An arginine stood out on this face of the target, a toxin from Gammaproteobacteria. It projected from a helix just beyond the N-terminal strand, one of several positive charges in a site that also offered hydrophobic side chains and exposed backbone. The binder was a nanobody. All structures and changes in binding described here were predicted, and none was measured.

Target sequence: MSLFLISRAARGDLKNIAAYTQKTWGTEQRRSYIKELDRTFLFLAENPMSGTPCDYIISGLKKHRHESHTIFYENKDNSIFIVRVLHKSMDTESQLEKP

Starting nanobody, numbered sequentially rather than by an antibody scheme: EVQLVESGGGLVQPGRSLTLSCAASGFTVSDYALGWYRQAPGKQRELVAAILDDYTYYADSVKGRFTISRDNAKNSIYLQMNSLRPEDTALYYCAASEFGGFNYFDYWGQGTQVTVSS

Here is the predicted structure of the unmutated complex.
């Protein structure tokens, strides 16, 4: 049975997304958007090959677009590991090279 | 204020069953990732079971014996523990997180003790 696991960096990304959404559109939109992201993580955990390969950035990295954000993840045994969740306007290489 | 309150622990004989309950307040359980952890003396806390929407996870050591469930009307989660063994003896914690990922939980209960002994 597959898990989805979240990196420390991606947890920070999600906290920032939640805060921005709440400030901009209120608490209900925050809950709705975060729940949609969680459902997308579950989908990727069940369908780990559905993302677009990003091997040119990091070997084994995949990406999946959800609304205004791109989910970067990789496979780990019987789980997926969410590496980052970045706004579509961000410089991908700069953001993914950060520790 | 988010609160999680566990109940239902106790002393039981091996092979018996026990149901743990976790009452949640300050959030809606259907919107969160929820889990049961346990910690035996001298051991690290381990994830036993987790639920997000219709997706469930079980540790190999309890698969087939334990069942996590959610009652949205009572805003509660449960852990049905069947065929209990002495190695299931531990302090059991309910945990919750707004963000998915069964490796990070933000909110924790105080725990309820389960002791499996003859």
């Amino acid at each position: 049975m597959s898990l989805f696991l979240i990196s420390r960096a991606a947890r920070g990304d999600l906290k920032n997304i939640a805060a921005y959404t709440q400030k901009t559109w209120g608490t209900e939109q925050r809950r709705s958007y975060i729940k949609e992201l969680d459902r997308t993580f579950l989908f990727l955990a069940e369908n780990p090959m559905s993302g677009t390969p990003c091997d040119y950035i990091i070997s084994g990295l995949k990406k999946h677009r959800h609304e205004s954000h791109t989910i970067f993840y990789e496979n780990k045994d019987n789980s997926i590991f969410i590496v980052r969740v970045l706004h579509k306007s961000m410089d991908t290489e700069s953001q993914l090279e950060k520790p | 204020e988010v609160q999680l309150v566990e109940s239902g622990g106790g002393l039981v004989q091996p092979g018996r069953s026990l149901t743990l309950s976790c009452a949640a307040s300050g959030f809606t359980v259907s919107d969160y990732a929820l889990g049961w952890y346990r910690q035996a003396p001298g051991k690290q806390r381990e994830l036993v079971a987790a639920i997000l929407d219709d997706y469930t996870y079980y540790a190999d050591s309890v698969k087939g014996r334990f069942t996590i469930s959610r009652d949205n009307a009572k805003n509660s989660i449960y852990l049905q523990m069947n065929s209990l063994r002495p190695e299931d003896t531990a302090l059991y914690y309910c945990a919750a997180s707004e963000f998915g990922g069964f490796n990070y939980f933000d909110y924790w209960g105080q725990g309820t003790q389960v002791t499996v002994s003859s």

That arginine, the toxin's Arg11, began in a salt bridge with the nanobody's Asp106. The nanobody's CDR3 loop covered the strand and neighbouring helices, CDR2 lay between the toxin's N-terminus and its Leu42, and CDR1 met the toxin's Lys35. Each mutant was made from, and compared with, the best design so far, the incumbent.

## Mutant 1: Gly101Lys

Gly101Lys, in CDR3, brought a large predicted loss. The glycine had only grazed the toxin's Phe4 and Ile6, and with lysine the nanobody could not be placed reliably. The loop may have lacked room for a side chain, or needed the backbone freedom of glycine.

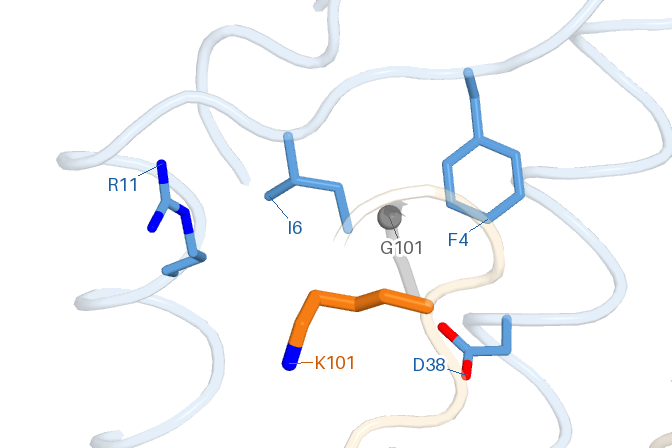
Gly101Lys is shown with the old residue in gray, the new in orange, and target Phe4, Ile6, Arg11 and Asp38 in blue. Dashes in these pictures mark polar contacts in a single prediction; the text goes by what most predictions agree on, which may be fewer bonds.

## Mutant 2: Tyr55Leu

Tyr55Leu, in CDR2, left computed binding about level, and the incumbent stayed. Tyrosine had rested against target Met1, Ser2 and Leu42, hydrogen-bonding to the backbone of Ser2 and Leu3. Leucine met target Lys35, Asp38, Arg39 and Leu42 in a different pose, so the tie did not show that the side chains were interchangeable.

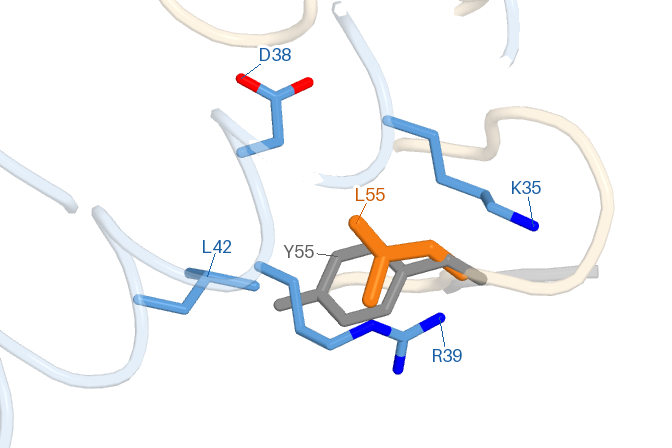
Tyr55Leu appears with target Lys35, Asp38, Arg39 and Leu42, the old binder overlaid on the new pose.

## Mutant 3: Asp53Gln/Gly100Ser

With Asp53Gln/Gly100Ser, computed binding went up, and the pair was carried forward. In CDR2, Asp53 had formed a salt bridge with target Arg39. Glutamine lay against that arginine and hydrogen-bonded both to it and to the backbone of target Lys35, while the nanobody's Asp54 took over the bridge. In CDR3, position 100 gave up a backbone hydrogen bond to target Asp38, and the nanobody's Ser30 lost one to Lys35. This comparison could not credit either mutation alone.

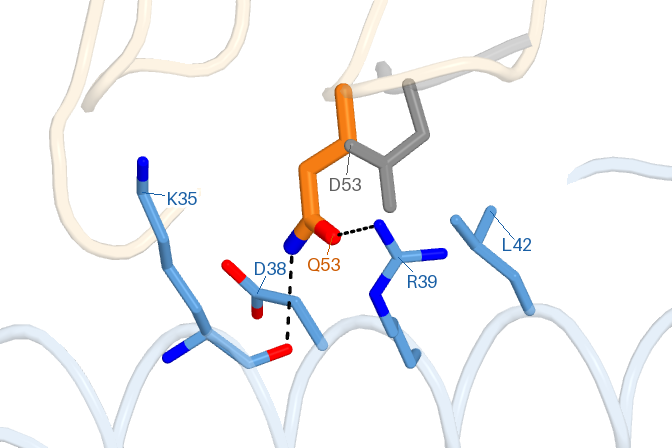
Asp53Gln is drawn beside target Lys35, Asp38, Arg39 and Leu42.

## Mutant 4: Tyr57Ser/Asn103Asp

Tyr57Ser/Asn103Asp underperformed the new incumbent in silico. Position 57 in CDR2 still touched target Leu3, and position 103 in CDR3 still touched target Leu5, but the asparagine's hydrogen bond to the backbone of target Ile6 disappeared. Aspartate lacks the amide donor, a plausible cause, although removing the tyrosine ring may also have mattered.

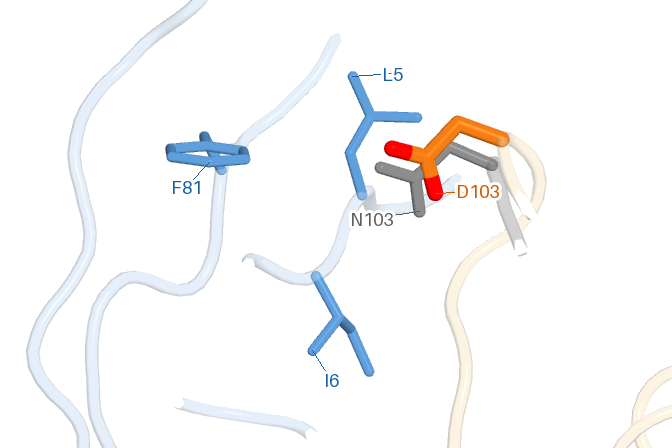
Asn103Asp is shown with target Leu5, Ile6 and Phe81.

## Mutant 5: Phe99Gly/Tyr104Leu

Computed binding fell sharply with the CDR3 pair Phe99Gly/Tyr104Leu. Phe99 had nestled among the toxin's helical residues Leu14, Lys15, Ala18 and Ile34, whereas glycine merely brushed Ile34 and Asp38. Leu104 kept the tyrosine's partners, target Ile6 and Arg11, and added Arg8. The vacated hydrophobic patch therefore seemed the likelier cause, though the nanobody's Asp54 also lost its salt bridge.

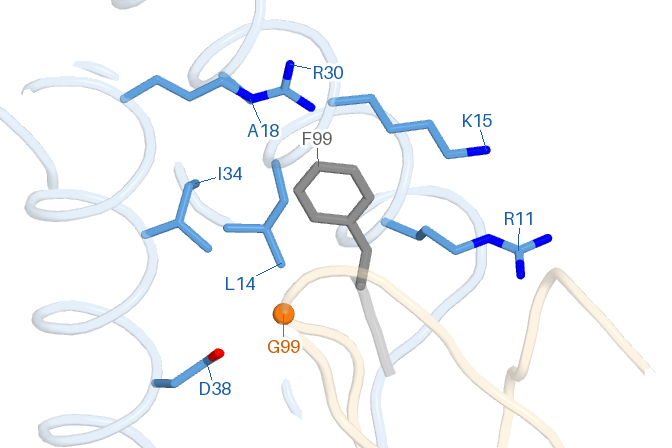
Phe99Gly appears among target Leu14, Lys15, Ala18 and Ile34.

## Mutant 6: Asp31Lys/Tyr55Leu

Asp31Lys/Tyr55Leu produced a large predicted loss, and no dependable pose emerged. In CDR1, Asp31 had formed salt bridges with target Arg31 and Lys35, so lysine would have faced two like charges. Repulsion was the natural suspect, since Tyr55Leu had been tolerated alone, albeit in the starting design.

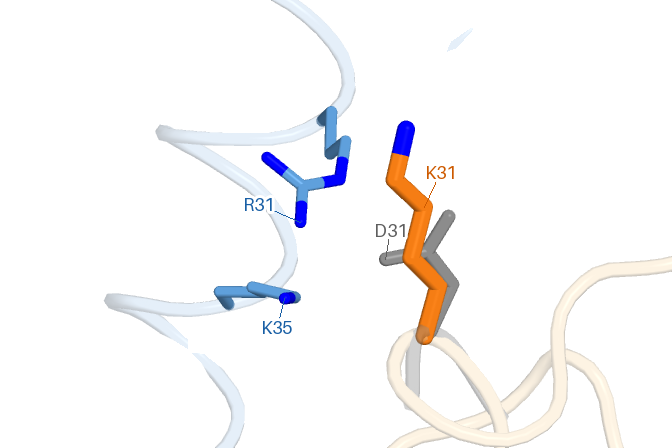
Asp31Lys is laid onto the earlier design's pose beside target Arg31 and Lys35.

## Mutant 7: Asn103Leu/Tyr104Glu

Asn103Leu/Tyr104Glu fell far short of the incumbent in silico. Asn103 had hydrogen-bonded to the backbone of target Ile6, while Tyr104 had leaned on Ile6 and Arg11. A leucine side chain cannot make that bond, but without a trustworthy pose the two effects could not be separated.

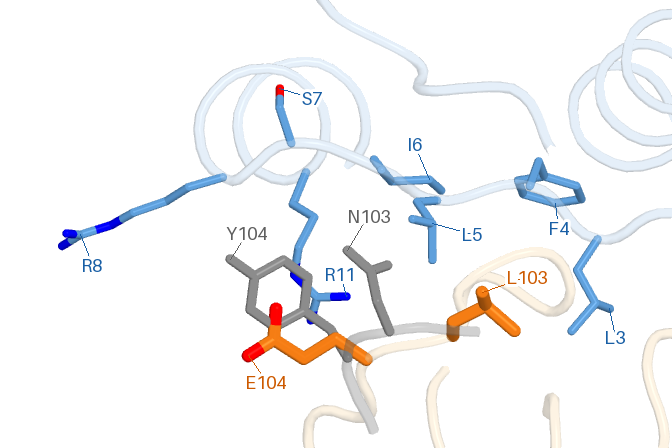
Asn103Leu/Tyr104Glu is drawn along target Leu3 through Arg8, with Arg11.

## Mutant 8: Phe99Leu/Gly101Asp

Phe99Leu/Gly101Asp sent computed binding steeply down, leaving no reliable model of the complex. In the incumbent, Gly101 had shared a backbone-to-backbone hydrogen bond with target Leu5. Aspartate may have disrupted that close approach, while leucine offered less bulk to the helical patch.

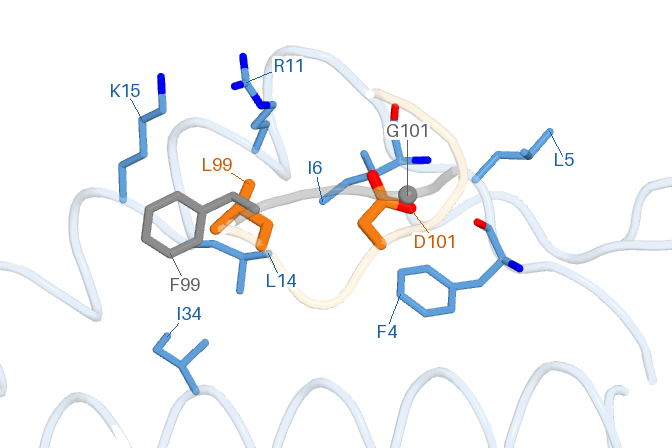
Phe99Leu/Gly101Asp is overlaid on the earlier design's pose near target Phe4, Leu5, Ile6, Leu14 and Ile34.

## Mutant 9: Ser100Gly/Tyr104Glu

Ser100Gly/Tyr104Glu roughly matched the incumbent in silico and was not kept. Glu104 gave up the tyrosine's contact with target Ile6 but formed a salt bridge with Arg11. The restored Gly100, like the serine, scarcely reached the toxin, and the nanobody's Asp54 lost its bridge to target Arg39. Gains and losses may have cancelled.

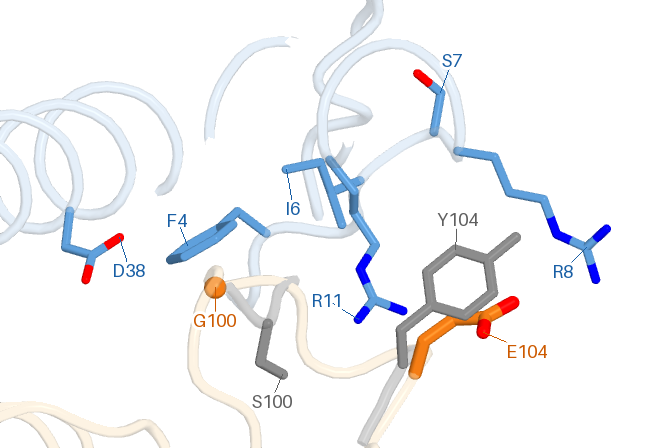
Ser100Gly/Tyr104Glu appears with target Phe4, Ile6, Arg8, Arg11 and Asp38.

## Mutant 10: Tyr104Glu

Tyr104Glu alone gave a predicted gain and became the incumbent. Packing against target Ile6 and Arg11 gave way to a salt bridge with Arg8, a sensible match for this basic stretch. The nanobody's Tyr55 gained contacts with target Ala45 and Glu46 and a hydrogen bond to the Ser2 backbone, although Gln53 and Asp54 lost their polar links to target Arg39.

Comparison with the previous mutant suggested that Ser100 helped alongside Glu104, for reasons its sparse contacts did not explain. The result also pointed to Asn103Leu as the likely problem in mutant 7.

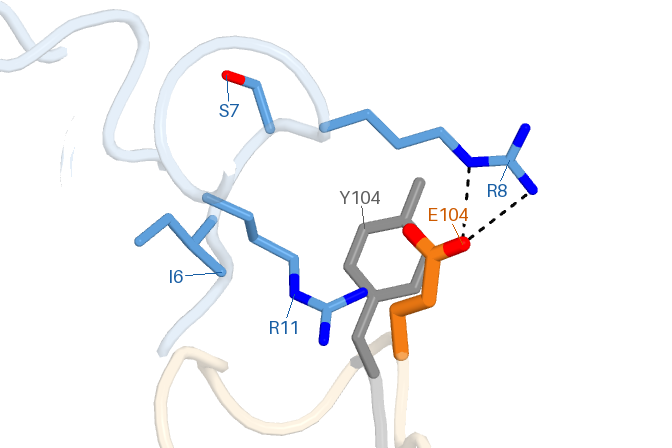
Tyr104Glu is shown beside target Ile6, Ser7, Arg8 and Arg11.

## Mutant 11: Gln53Arg

Gln53Arg caused a large predicted loss. Arginine made a salt bridge with target Asp38, but surrendered the glutamine's hydrogen bond to the Lys35 backbone and its packing against Arg39 and Leu42. The nanobody's Asp31 also lost its bridge to Lys35, and Tyr55 left target Ala45 and Glu46. One new charge pair apparently could not repay that disruption.

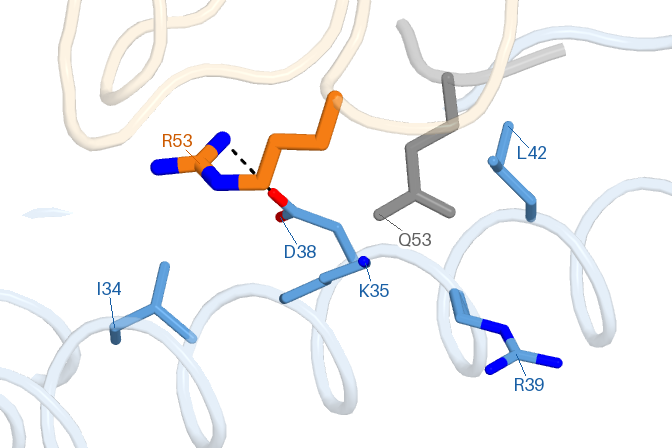
Gln53Arg is drawn with target Lys35, Asp38, Arg39 and Leu42.

## Mutant 12: Gln53Tyr/Tyr55Ile

Gln53Tyr/Tyr55Ile underperformed by a wide margin in silico. Tyr53 hydrogen-bonded to target Asp38 instead of the Lys35 backbone, and Ile55 kept only target Met1 and Leu42. The nanobody's Asp54 regained its salt bridge, but Asp31 again lost its bridge to Lys35. Bulk at position 53 may have unsettled neighbouring contacts, though the isoleucine could have shared the blame.

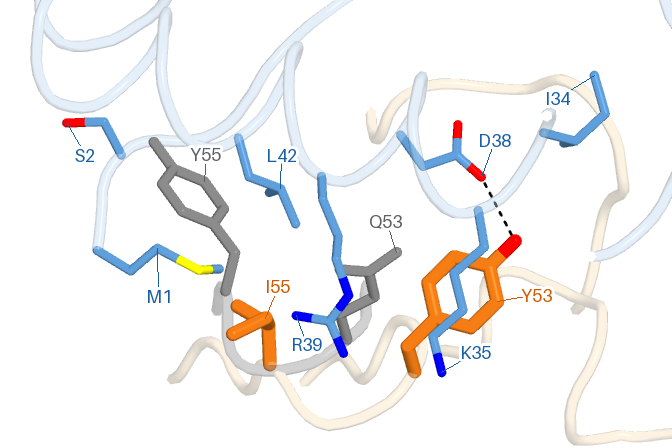
Gln53Tyr/Tyr55Ile appears with target Met1, Ser2, Lys35, Asp38 and Leu42.

## Mutant 13: Phe99Glu

With Phe99Glu, computed binding dropped steeply, and the nanobody's placement became uncertain. Despite the positive charges nearby, the ring had occupied a largely nonpolar spot among target Leu14, Ala18 and Ile34. Burying a carboxylate there was probably costly.

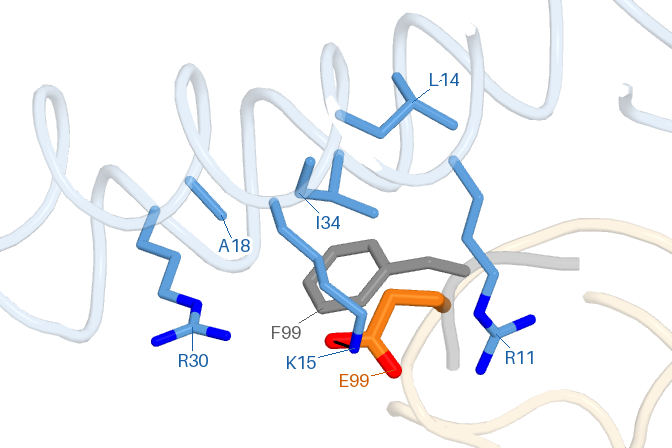
Phe99Glu is shown among target Arg11, Leu14, Lys15, Ala18 and Ile34.

## Mutant 14: Leu52Tyr/Phe99Glu

A large predicted loss followed Leu52Tyr/Phe99Glu, again without a credible pose. Leu52, in CDR2, had fitted against target Phe4, Asp38 and Leu42, where tyrosine might have been crowded. Because Phe99Glu had been so damaging alone, this revealed little about position 52.

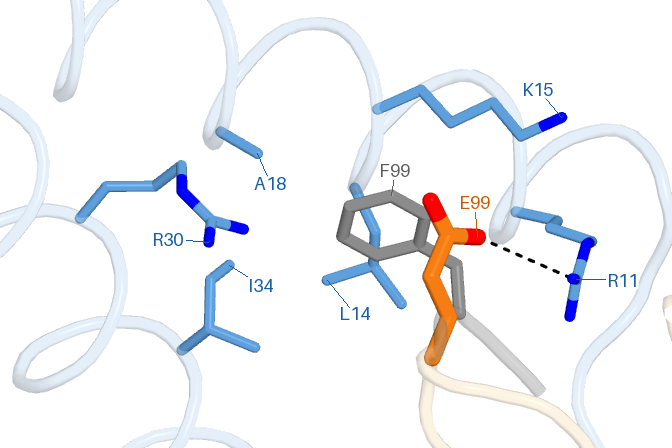
The Phe99Glu mutation of this pair appears with target Leu14, Lys15, Ala18 and Ile34.

## Mutant 15: Phe99Leu

Phe99Leu lowered computed binding. Leucine preserved the backbone hydrogen bond to target Arg11 and contact with Lys15, Ala18 and Ile34, but no longer reached Leu14. CDR2 also shed some packing. A smaller hydrophobic residue seemed a partial substitute for the ring, and the heavier loss in mutant 8 suggested that Gly101Asp had added harm of its own.

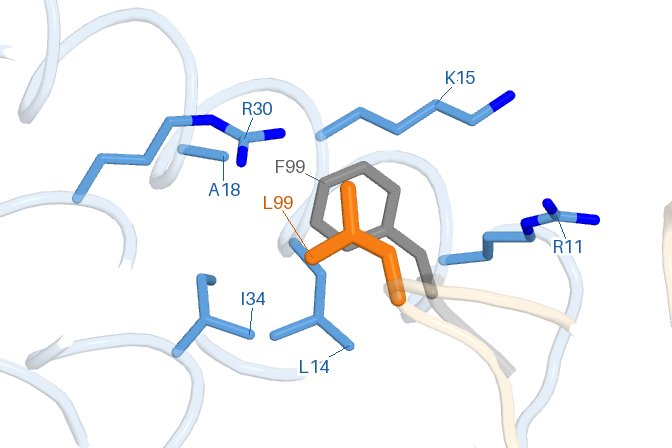
Phe99Leu is drawn against target Arg11, Leu14, Lys15, Ala18 and Ile34.

## Mutant 16: Tyr57Met/Glu104Asp

Tyr57Met/Glu104Asp underperformed in silico. Methionine maintained contact with target Leu3, while the shorter acid paired with Arg11 instead of Arg8. The nanobody's Gln53 slipped off target Leu42, and Tyr55 off target Ala45 and Glu46. Reach may have mattered as well as charge at position 104, but neither mutation was tested alone.

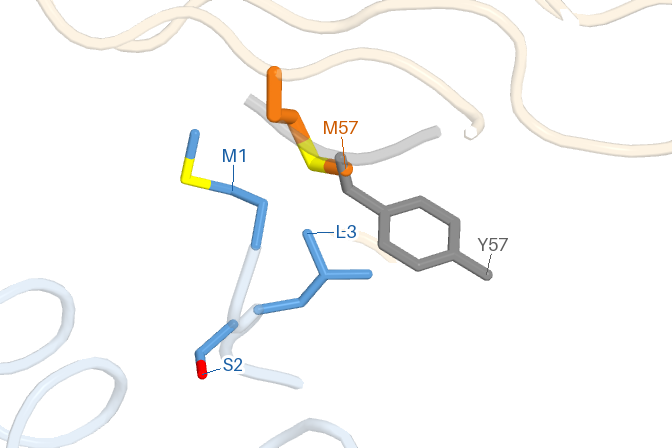
Tyr57Met is shown beside target Met1, Ser2 and Leu3.

## Mutant 17: Leu52Trp/Phe99Gln

Leu52Trp/Phe99Gln brought a large predicted loss, with no pose firm enough to interpret. Tryptophan may have overfilled the space by target Phe4 and Leu42, and polar glutamine probably suited the patch around target Leu14 poorly. Either could have been responsible.

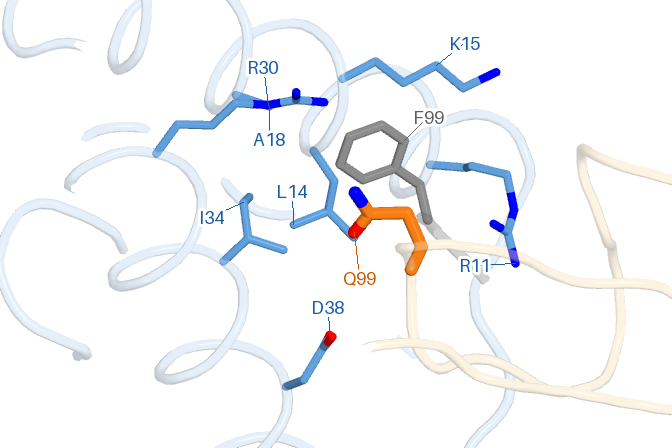
Phe99Gln appears among target Leu14, Lys15, Ala18 and Ile34.

## The final design

The overall best was mutant 10, carrying Asp53Gln/Gly100Ser/Tyr104Glu. It far outperformed the starting nanobody in silico, and its interface was predicted with moderate confidence.

Final sequence: EVQLVESGGGLVQPGRSLTLSCAASGFTVSDYALGWYRQAPGKQRELVAAILQDYTYYADSVKGRFTISRDNAKNSIYLQMNSLRPEDTALYYCAASEFSGFNEFDYWGQGTQVTVSS

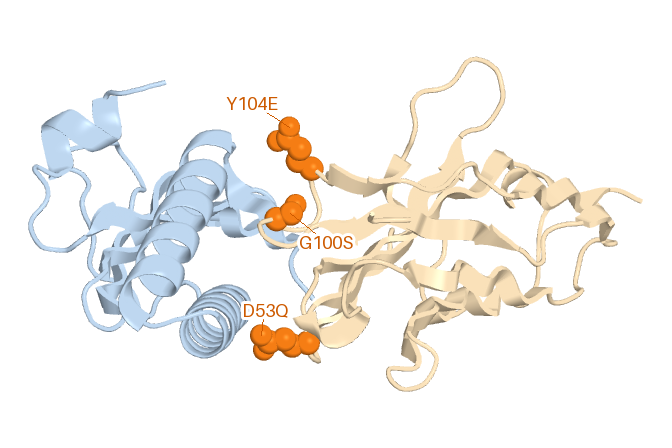
The whole complex shows the target in pale blue and the binder in pale orange, with the Asp53Gln/Gly100Ser/Tyr104Glu side chains as orange spheres.

The predictions favored a binder with a hydrophobic anchor and a close fit to the toxin's strand. Phe99 supplied the anchor against target Leu14, Lys15, Ala18 and Ile34. Along the strand, the preferred loop had serine at 100, glycine at 101, Phe102 pairing backbones with target Phe4, and Asn103 hydrogen-bonding to the backbone of target Ile6.

Around that core, they favored acids facing the toxin's basic residues: the binder's Asp31 with Arg31 and Lys35, Glu104 with Arg8, and the untested Glu98 and Asp106 with Arg30 and Arg11, respectively. In CDR2, the best combination placed neutral Gln53 at the backbone of target Lys35, with Leu52, Tyr55 and Tyr57 covering nonpolar surface, although the individual needs of those three were less certain.

The changes to avoid, by these predictions, were a smaller or polar residue at binder position 99, a charged side chain at 101, loss of the amide at 103, a positive charge at 31 and extra bulk at 53.